The target is an ArsC family reductase from Methylomonas.

Target sequence: MQTHPIIVYGIKNCDSVKKARAWLDGRQLGYRFHDYRVDGLEPALLQQFIDKLGMDAVLNQRSSSWRQLGDEQKSDLTPEKTLQLMLSIPTLIKRPIVAIGDQLLIGFNPDQYAAML

Starting nanobody, numbered sequentially along its chain: QVQLQESGGGLVQPGGSLRLSCAASGFTISDRYLRWYRQAPGEEREFVAFIGSLLDLANYADSVKGRFTISRDNGKNTLYLQMNSLKPEDTAVYFCVADDLRFNRSWGQGTQVTVSS

Modelled complex:
């Protein structure tokens, strides 16, 4: 019996997002999938991710998108500028982010999912 | 007092082009998170495009990428959406949206775009 809403945030074709969705499907758990490239991402929602998880946890500096940024785009990084980068280039956001009730979990981590269910 | 006014909608044949304008008053668009959304009859509102104020980087829904271009003119305090290669599925009311740095949202009234033979 499912007692908390579940939302999977990410990009549909990412391997870790597919694994998270498959894990939930295999347990017959209902969830909403929020695809950044289809549904967009509200600035206030991304700020909530940052507030709860920390910028370092949310920002994906290992992505090819990060490596392809120019020096000017990376200069004088403030929290505001970094937020705007992630809103403009969703692949800079770590994925998936799985919301279970009020809890946010980063990445494919089925042990953490099970503990929150 | 913050206001957004869209214009430039209309009836166009498939393959045609339109340029939407969104004139802002009561605030400077350079200080805002700027987006276009659209809503077809009986559908939920759908993300179209985002442009950041600090970096001038754009992000698009996959359904419009390569066909639509978001831009702004800070001198005219106006946000634009250039829509090329229009398809019947692009038929919708288009809204411009501005969020201030505290995430207070302002919506335009909408402008109708109809793509039909």
């Amino acid at each position: 019996m499912q007692t908390h809403p579940i939302i999977v945030y990410g990009i549909k074709n990412c391997d870790s997002v597919k694994k998270a969705r498959a894990w939930l499907d295999g347990r017959q758990l209902g969830y909403r999938f929020h695809d950044y490239r289809v549904d967009g991402l509200e600035p206030a929602l991304l700020q909530q991710f940052i507030d709860k998880l920390g910028m370092d946890a949310v920002l994906n500096q290992r992505s090819s998108s990060w490596r392809q940024l120019g020096d000017e785009q990376k200069s004088d990084l403030t929290p505001e500028k970094t937020l705007q980068l992630m809103l403009s280039i969703p692949t800079l956001i770590k994925r998936p982010i799985v919301a279970i009730g009020d809890q946010l979990l980063i990445g494919f981590n089925p042990d953490q999912y099970a503990a929150m269910l | 007092q913050v206001q957004l006014q869209e214009s430039g909608g209309g009836l166009v044949q498939p393959g045609g082009s339109l340029r939407l304008s969104c004139a802002a008053s009561g605030f400077t668009i350079s200080d805002r998170y700027l987006r276009w959304y659209r809503q077809a009859p009986g559908e939920e509102r759908e993300f179209v495009a985002f442009i950041g104020s600090l970096l001038d980087l754009a992000n698009y829904a996959d359904s419009v990428k390569g066909r639509f271009t978001i831009s702004r003119d800070n001198g005219k305090n106006t946000l634009y959406l250039q829509m090329n290669s229009l398809k019947p599925e692009d038929t919708a009311v288009y809204f411009c949206v501005a969020d201030d740095l505290r995430f207070n949202r302002s919506w335009g009234q909408g402008t109708q775009v109809t793509v039909s033979s």

All structures and binding effects here are computed rather than measured, and they could be mistaken.

Q: Suppose we can only afford variants predicted to improve binding. Does the nanobody with L55→F and L101→N qualify?

A: It doesn't; predicted binding is essentially flat. In CDR2, F55 rests against the target's K81 and L85 just as leucine does, so the larger ring finds no new partner. In CDR3, L101 only grazes the target's E80, and N101 makes no lasting contact. The starting design remains the parent.

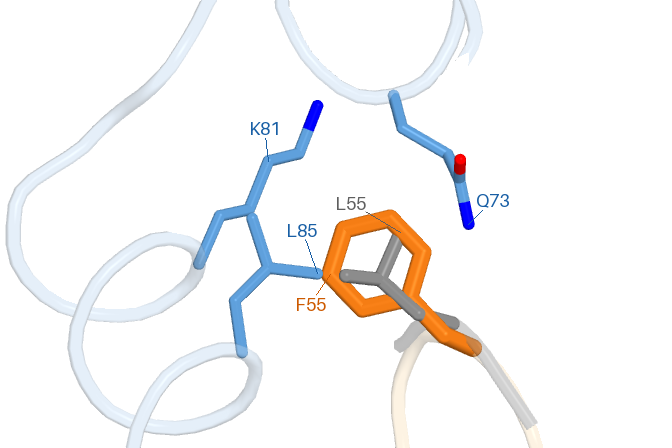
L55→F beside the target's Q73, K81 and L85, with the old side chain in gray, the new one in orange and target residues in blue. The close-ups each come from a single predicted structure, whose polar contacts are dashed; the text counts only contacts that most of the models share.

Q: Are G52→L and F103→L together deleterious to binding?

A: Yes, severely so in the prediction, which no longer places the binder with confidence. In the parent, G52 of CDR2 lies just within reach of the target's Q84, and F103 of CDR3 covers the target's P43, A44, Q47 and L83. Leucine might crowd the first site or cover too little of the second, but this pair cannot tell us which.

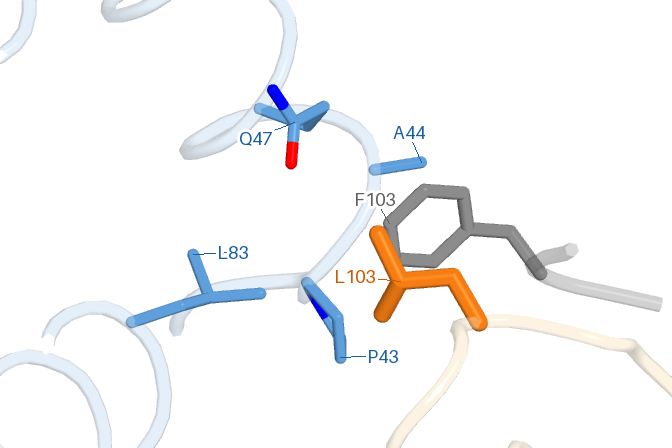
F103→L with the target's P43, A44, Q47 and L83.

Q: What's the likely effect of L57→I with D99→E?

A: Likely a gain in binding. In CDR2, I57 keeps the backbone hydrogen bond and packing that leucine has with the target's S88, and adds contact with I89. In CDR3, D99 sits near the target's E42, acid beside acid, whereas the longer E99 lies against P43. Better packing or eased repulsion could be responsible. Both mutations carry forward into the new parent.

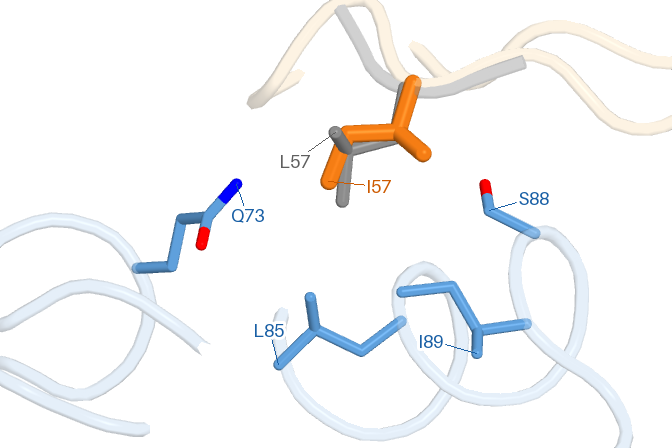
L57→I with the target's Q73, L85, S88 and I89.

Q: How would Y33→V and A58→W change the binder's engagement with the target?

A: They are predicted to weaken it greatly, leaving no reliable binding arrangement. The parent's Y33, in CDR1, lies against the target's P43, E80, Q84 and L87 and hydrogen-bonds to E80. Valine has neither that reach nor a hydroxyl. A58, in CDR2, only brushes the target's S88, and tryptophan adds considerable bulk there. Either mutation could account for the loss.

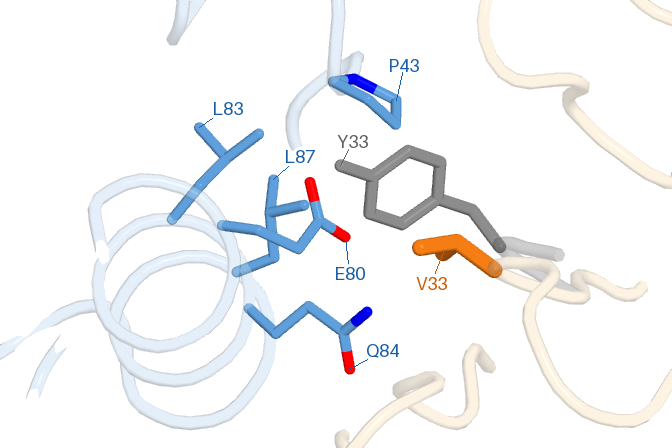
Y33→V with the target's P43, E80, L83, Q84 and L87, the variant superimposed on the parent's pose.

Q: Do Y33→F and F50→Y strengthen or weaken the complex?

A: They weaken it sharply in the model, and no trustworthy pose emerges. Phenylalanine at 33 lacks the hydroxyl that bonds to the target's E80. Tyrosine at 50, in CDR2, adds a hydroxyl to a ring that sits against the target's L87 and S88, where it might be buried without a partner. Both explanations remain possible.

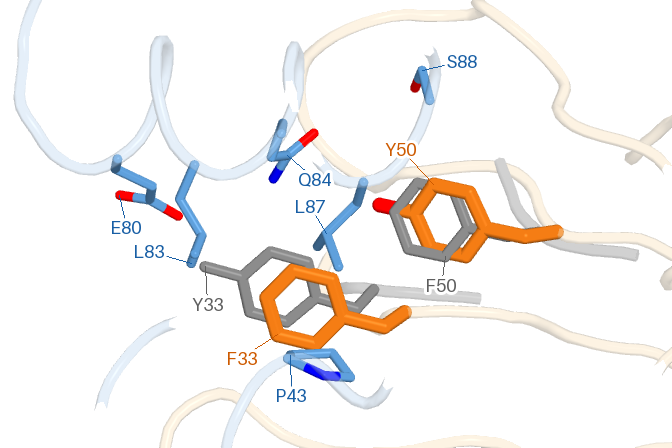
Y33→F and F50→Y with the target's P43, E80, L83, Q84, L87 and S88.

Q: In what direction, if any, would L54→I with I57→Y move binding?

A: Steeply downward, by prediction, with the binder's placement uncertain. The parent's L54, in CDR2, touches the target's E80, K81 and Q84, and its backbone hydrogen-bonds to Q84. I57 nestles against the target's S88 and I89. Tyrosine is the larger change in shape, though this variant alone cannot assign the blame.

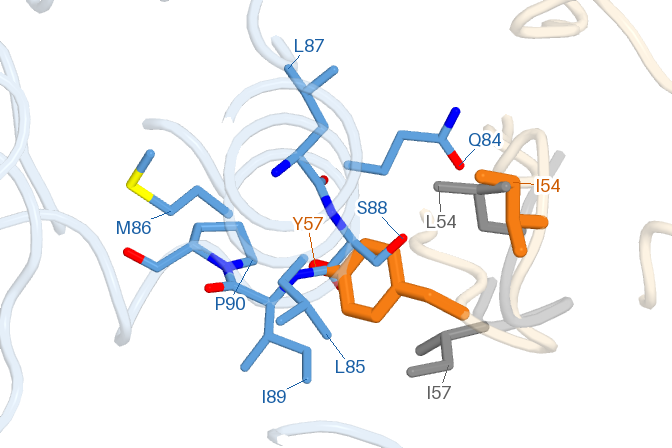
I57→Y and L54→I with the target's stretch from Q84 to P90, the variant superimposed on the parent's pose.

Q: If only a predicted improvement earns a place, does L54→I alone qualify?

A: It doesn't; computed binding stays about level. Isoleucine reproduces leucine's packing on the target's E80, K81 and Q84, and the backbone bond to Q84 survives. This points to I57→Y, alone or in combination, as the trouble in the previous variant. The parent keeps L54.

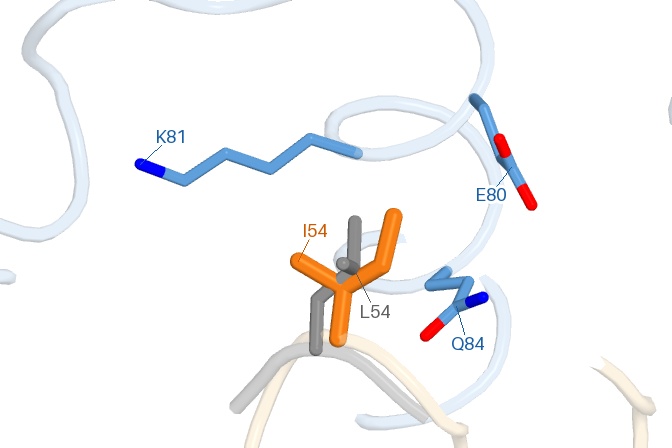
L54→I with the target's E80, K81 and Q84.

Q: Is L55→V deleterious to binding?

A: No; it is predicted to be highly advantageous. Leucine touches the target's K81 and L85, while valine sits against Q84 and L85 and gains a backbone hydrogen bond to Q84. The shorter side chain may let CDR2 settle more snugly on this helix. Elsewhere, the binder's K65 is no longer close to the like-charged target R37, and F103 loses contact with the target's L83. As the only mutation, V55 earns the credit and joins the parent.

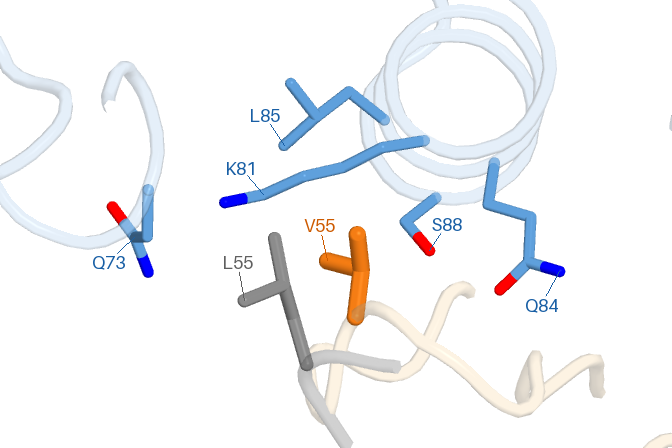
L55→V with the target's Q73, K81, Q84, L85 and S88.

Q: What should we expect from L54→F with F103→L?

A: Likely a large loss in binding, and the model settles on no dependable pose. Position 54 now brings a rigid ring to the target's E80, K81 and Q84, while position 103 loses the ring that lies on P43, A44 and Q47. F103→L has appeared in a large predicted loss before, which is suggestive, but again it has company.

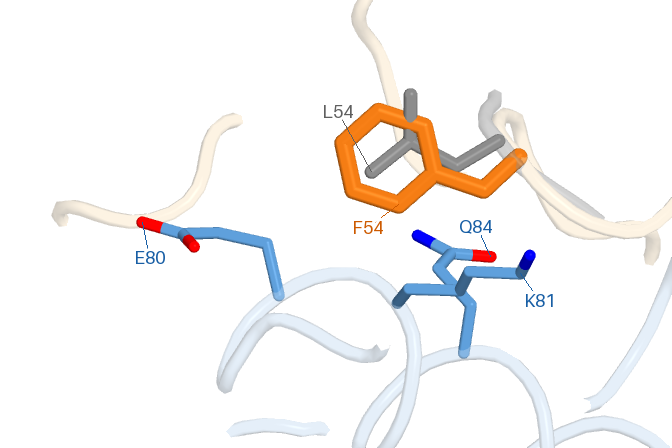
L54→F with the target's E80, K81 and Q84.

Q: With V55 now in the parent, how would L54→I change engagement?

A: It leaves predicted engagement about the same. Isoleucine again keeps the contacts with the target's E80, K81 and Q84, including the backbone bond. The site seems to accept either isomer whether its neighbor is leucine or valine. L54 stays.

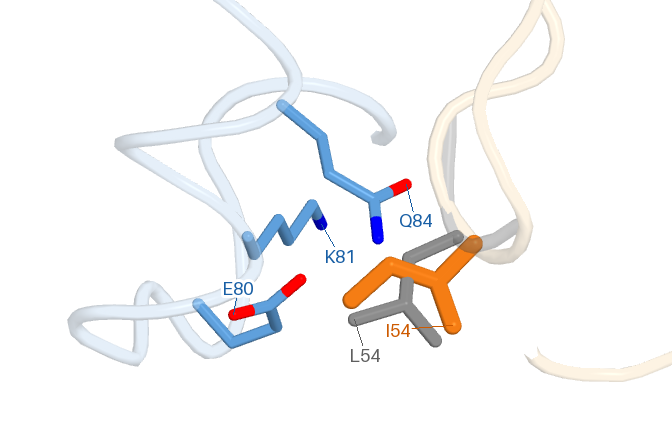
L54→I in the V55 parent, with the target's E80, K81 and Q84.

Q: Do R35→K and R105→K strengthen or weaken the complex?

A: They strengthen it, according to the prediction. R35, in CDR1, forms a salt bridge with the target's E42 in the starting design, but in the current parent it only leans on P43. K35 restores that bridge, and K105 in CDR3 keeps the one arginine makes to E42. The binder's Y33 gives up contact with the target's L83. The restored charge pair is a plausible cause, although neither lysine is tested alone. Both carry forward.

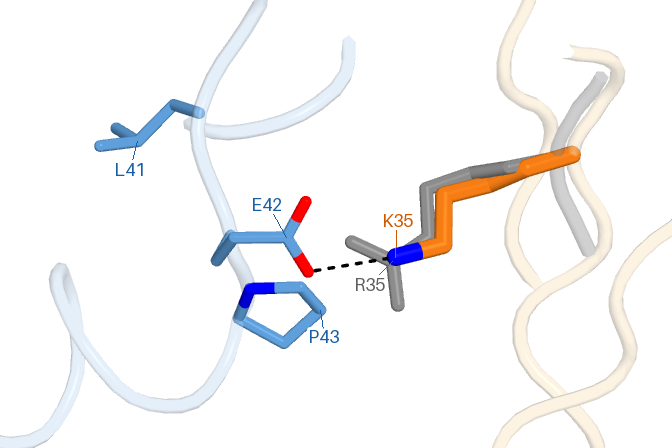
R35→K with the target's L41, E42 and P43.

Q: Which way, if any, would Y33→F with I57→L move binding?

A: Downward, in the model. F33 still touches the target's P43 and Q84 but loses the hydrogen bond to E80 and the contact with L87. L57 keeps its backbone bond to the target's S88 and its contact with I89, yet no longer packs against S88, and neither does the binder's F50. The interface appears to loosen around both mutations.

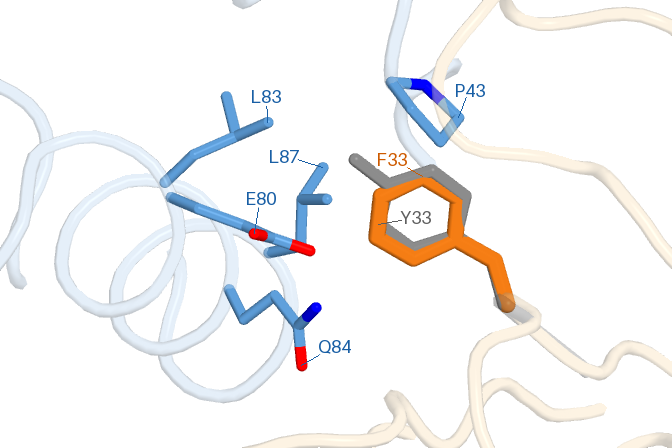
Y33→F with the target's P43, E80, L83, Q84 and L87.

Q: We are still paying only for predicted gains. Does Y33→N qualify?

A: It doesn't; predicted binding falls a long way. Asparagine hydrogen-bonds to the target's Q84 but gives up tyrosine's packing on P43, Q84 and L87 and its bond to E80. The binder's L54 also loses the target's K81. V55 regains a backbone bond to Q84, absent in this parent, and F103 regains L83, but these do not compensate. This single mutation suggests that a small polar group cannot replace the broad ring.

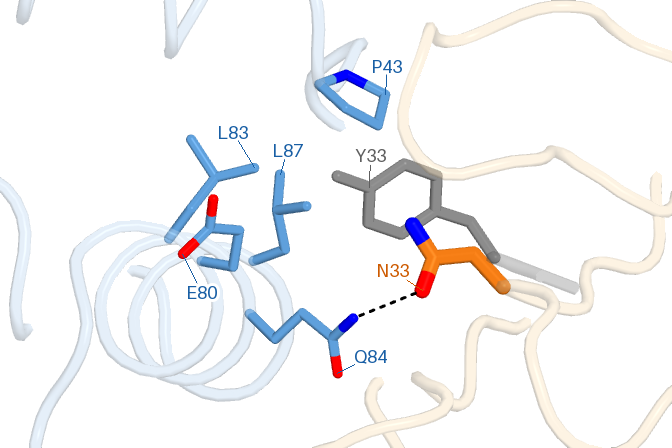
Y33→N with the target's P43, E80, L83, Q84 and L87.

Q: Are L54→V and E99→L deleterious?

A: Yes, they are predicted to be. V54 keeps the target's K81 and Q84, backbone bond included, but falls short of E80. L99 keeps contact with the target's P43 and removes an acid that, in this parent, lies near E42. That ought to help, as might the returning V55 bond to Q84 and F103 contact with L83. The shorter reach at 54 may matter, but the contacts do not fully explain the loss.

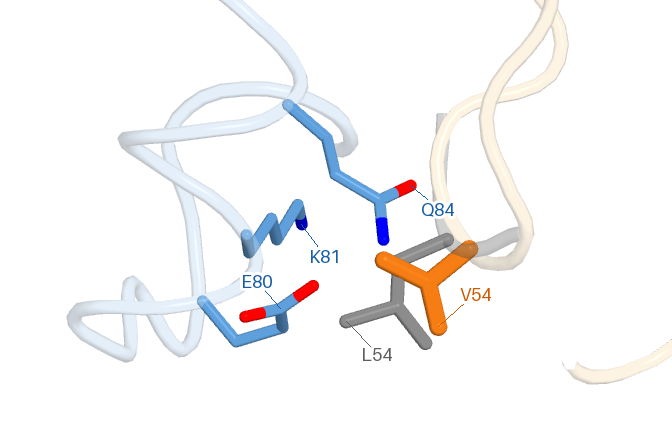
L54→V with the target's E80, K81 and Q84.

Q: What's the likely effect of K35→E with F103→L?

A: Likely a large loss in binding, with the nanobody docked differently. K35 pairs with the target's E42, and a glutamate in its place would be expected to repel that acid. E35 instead forms a salt bridge with the target's R32. L103 leaves the target's P43, A44 and Q47 and only skims that same arginine. Either mutation could drive the move.

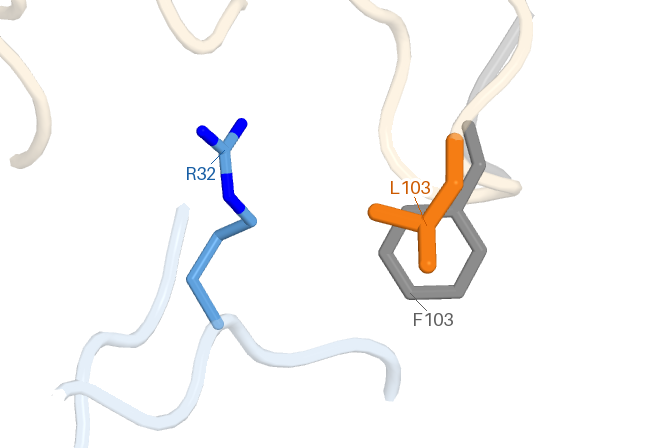
F103→L with the target's R32, the parent superimposed on the variant's pose.

Q: How would V55→F with I57→L change engagement?

A: They weaken it, as modelled. F55 touches the target's Q73, K81 and L85 but loses Q84, and L57 keeps S88 but loses I89. The binder's Y33 loses its hydrogen bond to the target's E80, and K65 again approaches the target's R37, although F103 recovers L83. Bulk at 55 may hold the loop off the helix, which fits valine's advantage over leucine, but the effect of I57→L cannot be separated out.

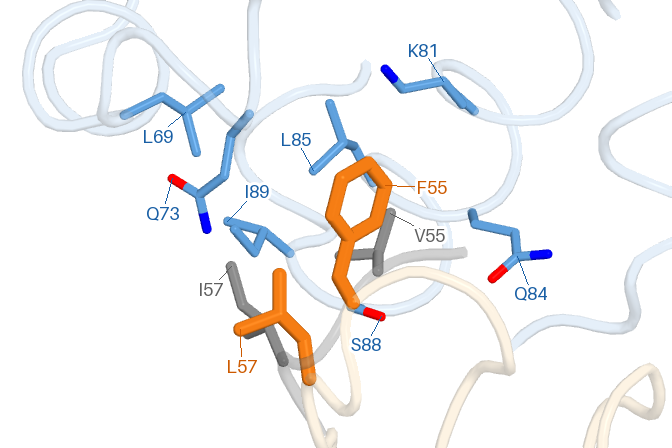
V55→F and I57→L with the target's L69, Q73, K81, Q84, L85, S88 and I89.

The best design overall carries R35→K, L55→V, L57→I, D99→E and R105→K. It is predicted to bind far better than the starting nanobody, and its interface is modelled with confidence.

Final sequence: QVQLQESGGGLVQPGGSLRLSCAASGFTISDRYLKWYRQAPGEEREFVAFIGSLVDIANYADSVKGRFTISRDNGKNTLYLQMNSLKPEDTAVYFCVAEDLRFNKSWGQGTQVTVSS

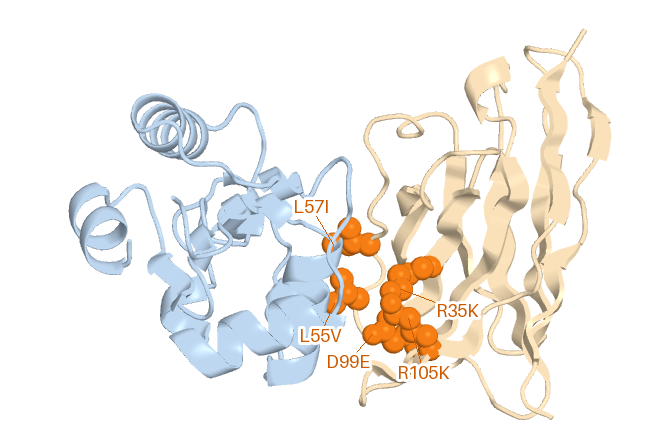
The final complex, with the target in pale blue, the binder in pale orange and side chains that differ from the start as orange spheres.

So what does this target want from a binder? Along its helical stretch from E80 to S88, the predictions favor a close-fitting, largely aliphatic CDR2: leucine or isoleucine at 54, compact valine at 55 and isoleucine at 57, with S53 and N59 adding hydrogen bonds. They favor tyrosine at 33, whose ring spans the target's P43, Q84 and L87 while its hydroxyl reaches E80. Around the target's E42, they favor positive charge from K35 and K105, backed by a hydrogen bond from the binder's Y37, with E99 resting on nearby P43.

Phenylalanines at 50 and 103 look worth keeping, though neither is changed alone. The framework's F47 and D62, which meet the target's loop from R37 to G40, remain untested. The predictions argue most directly against a small polar residue at 33 or leucine in place of V55. On evidence from paired mutations, they also discourage an acid at 35, leucine at 103, and extra bulk at 52, 54, 55, 57 or 58.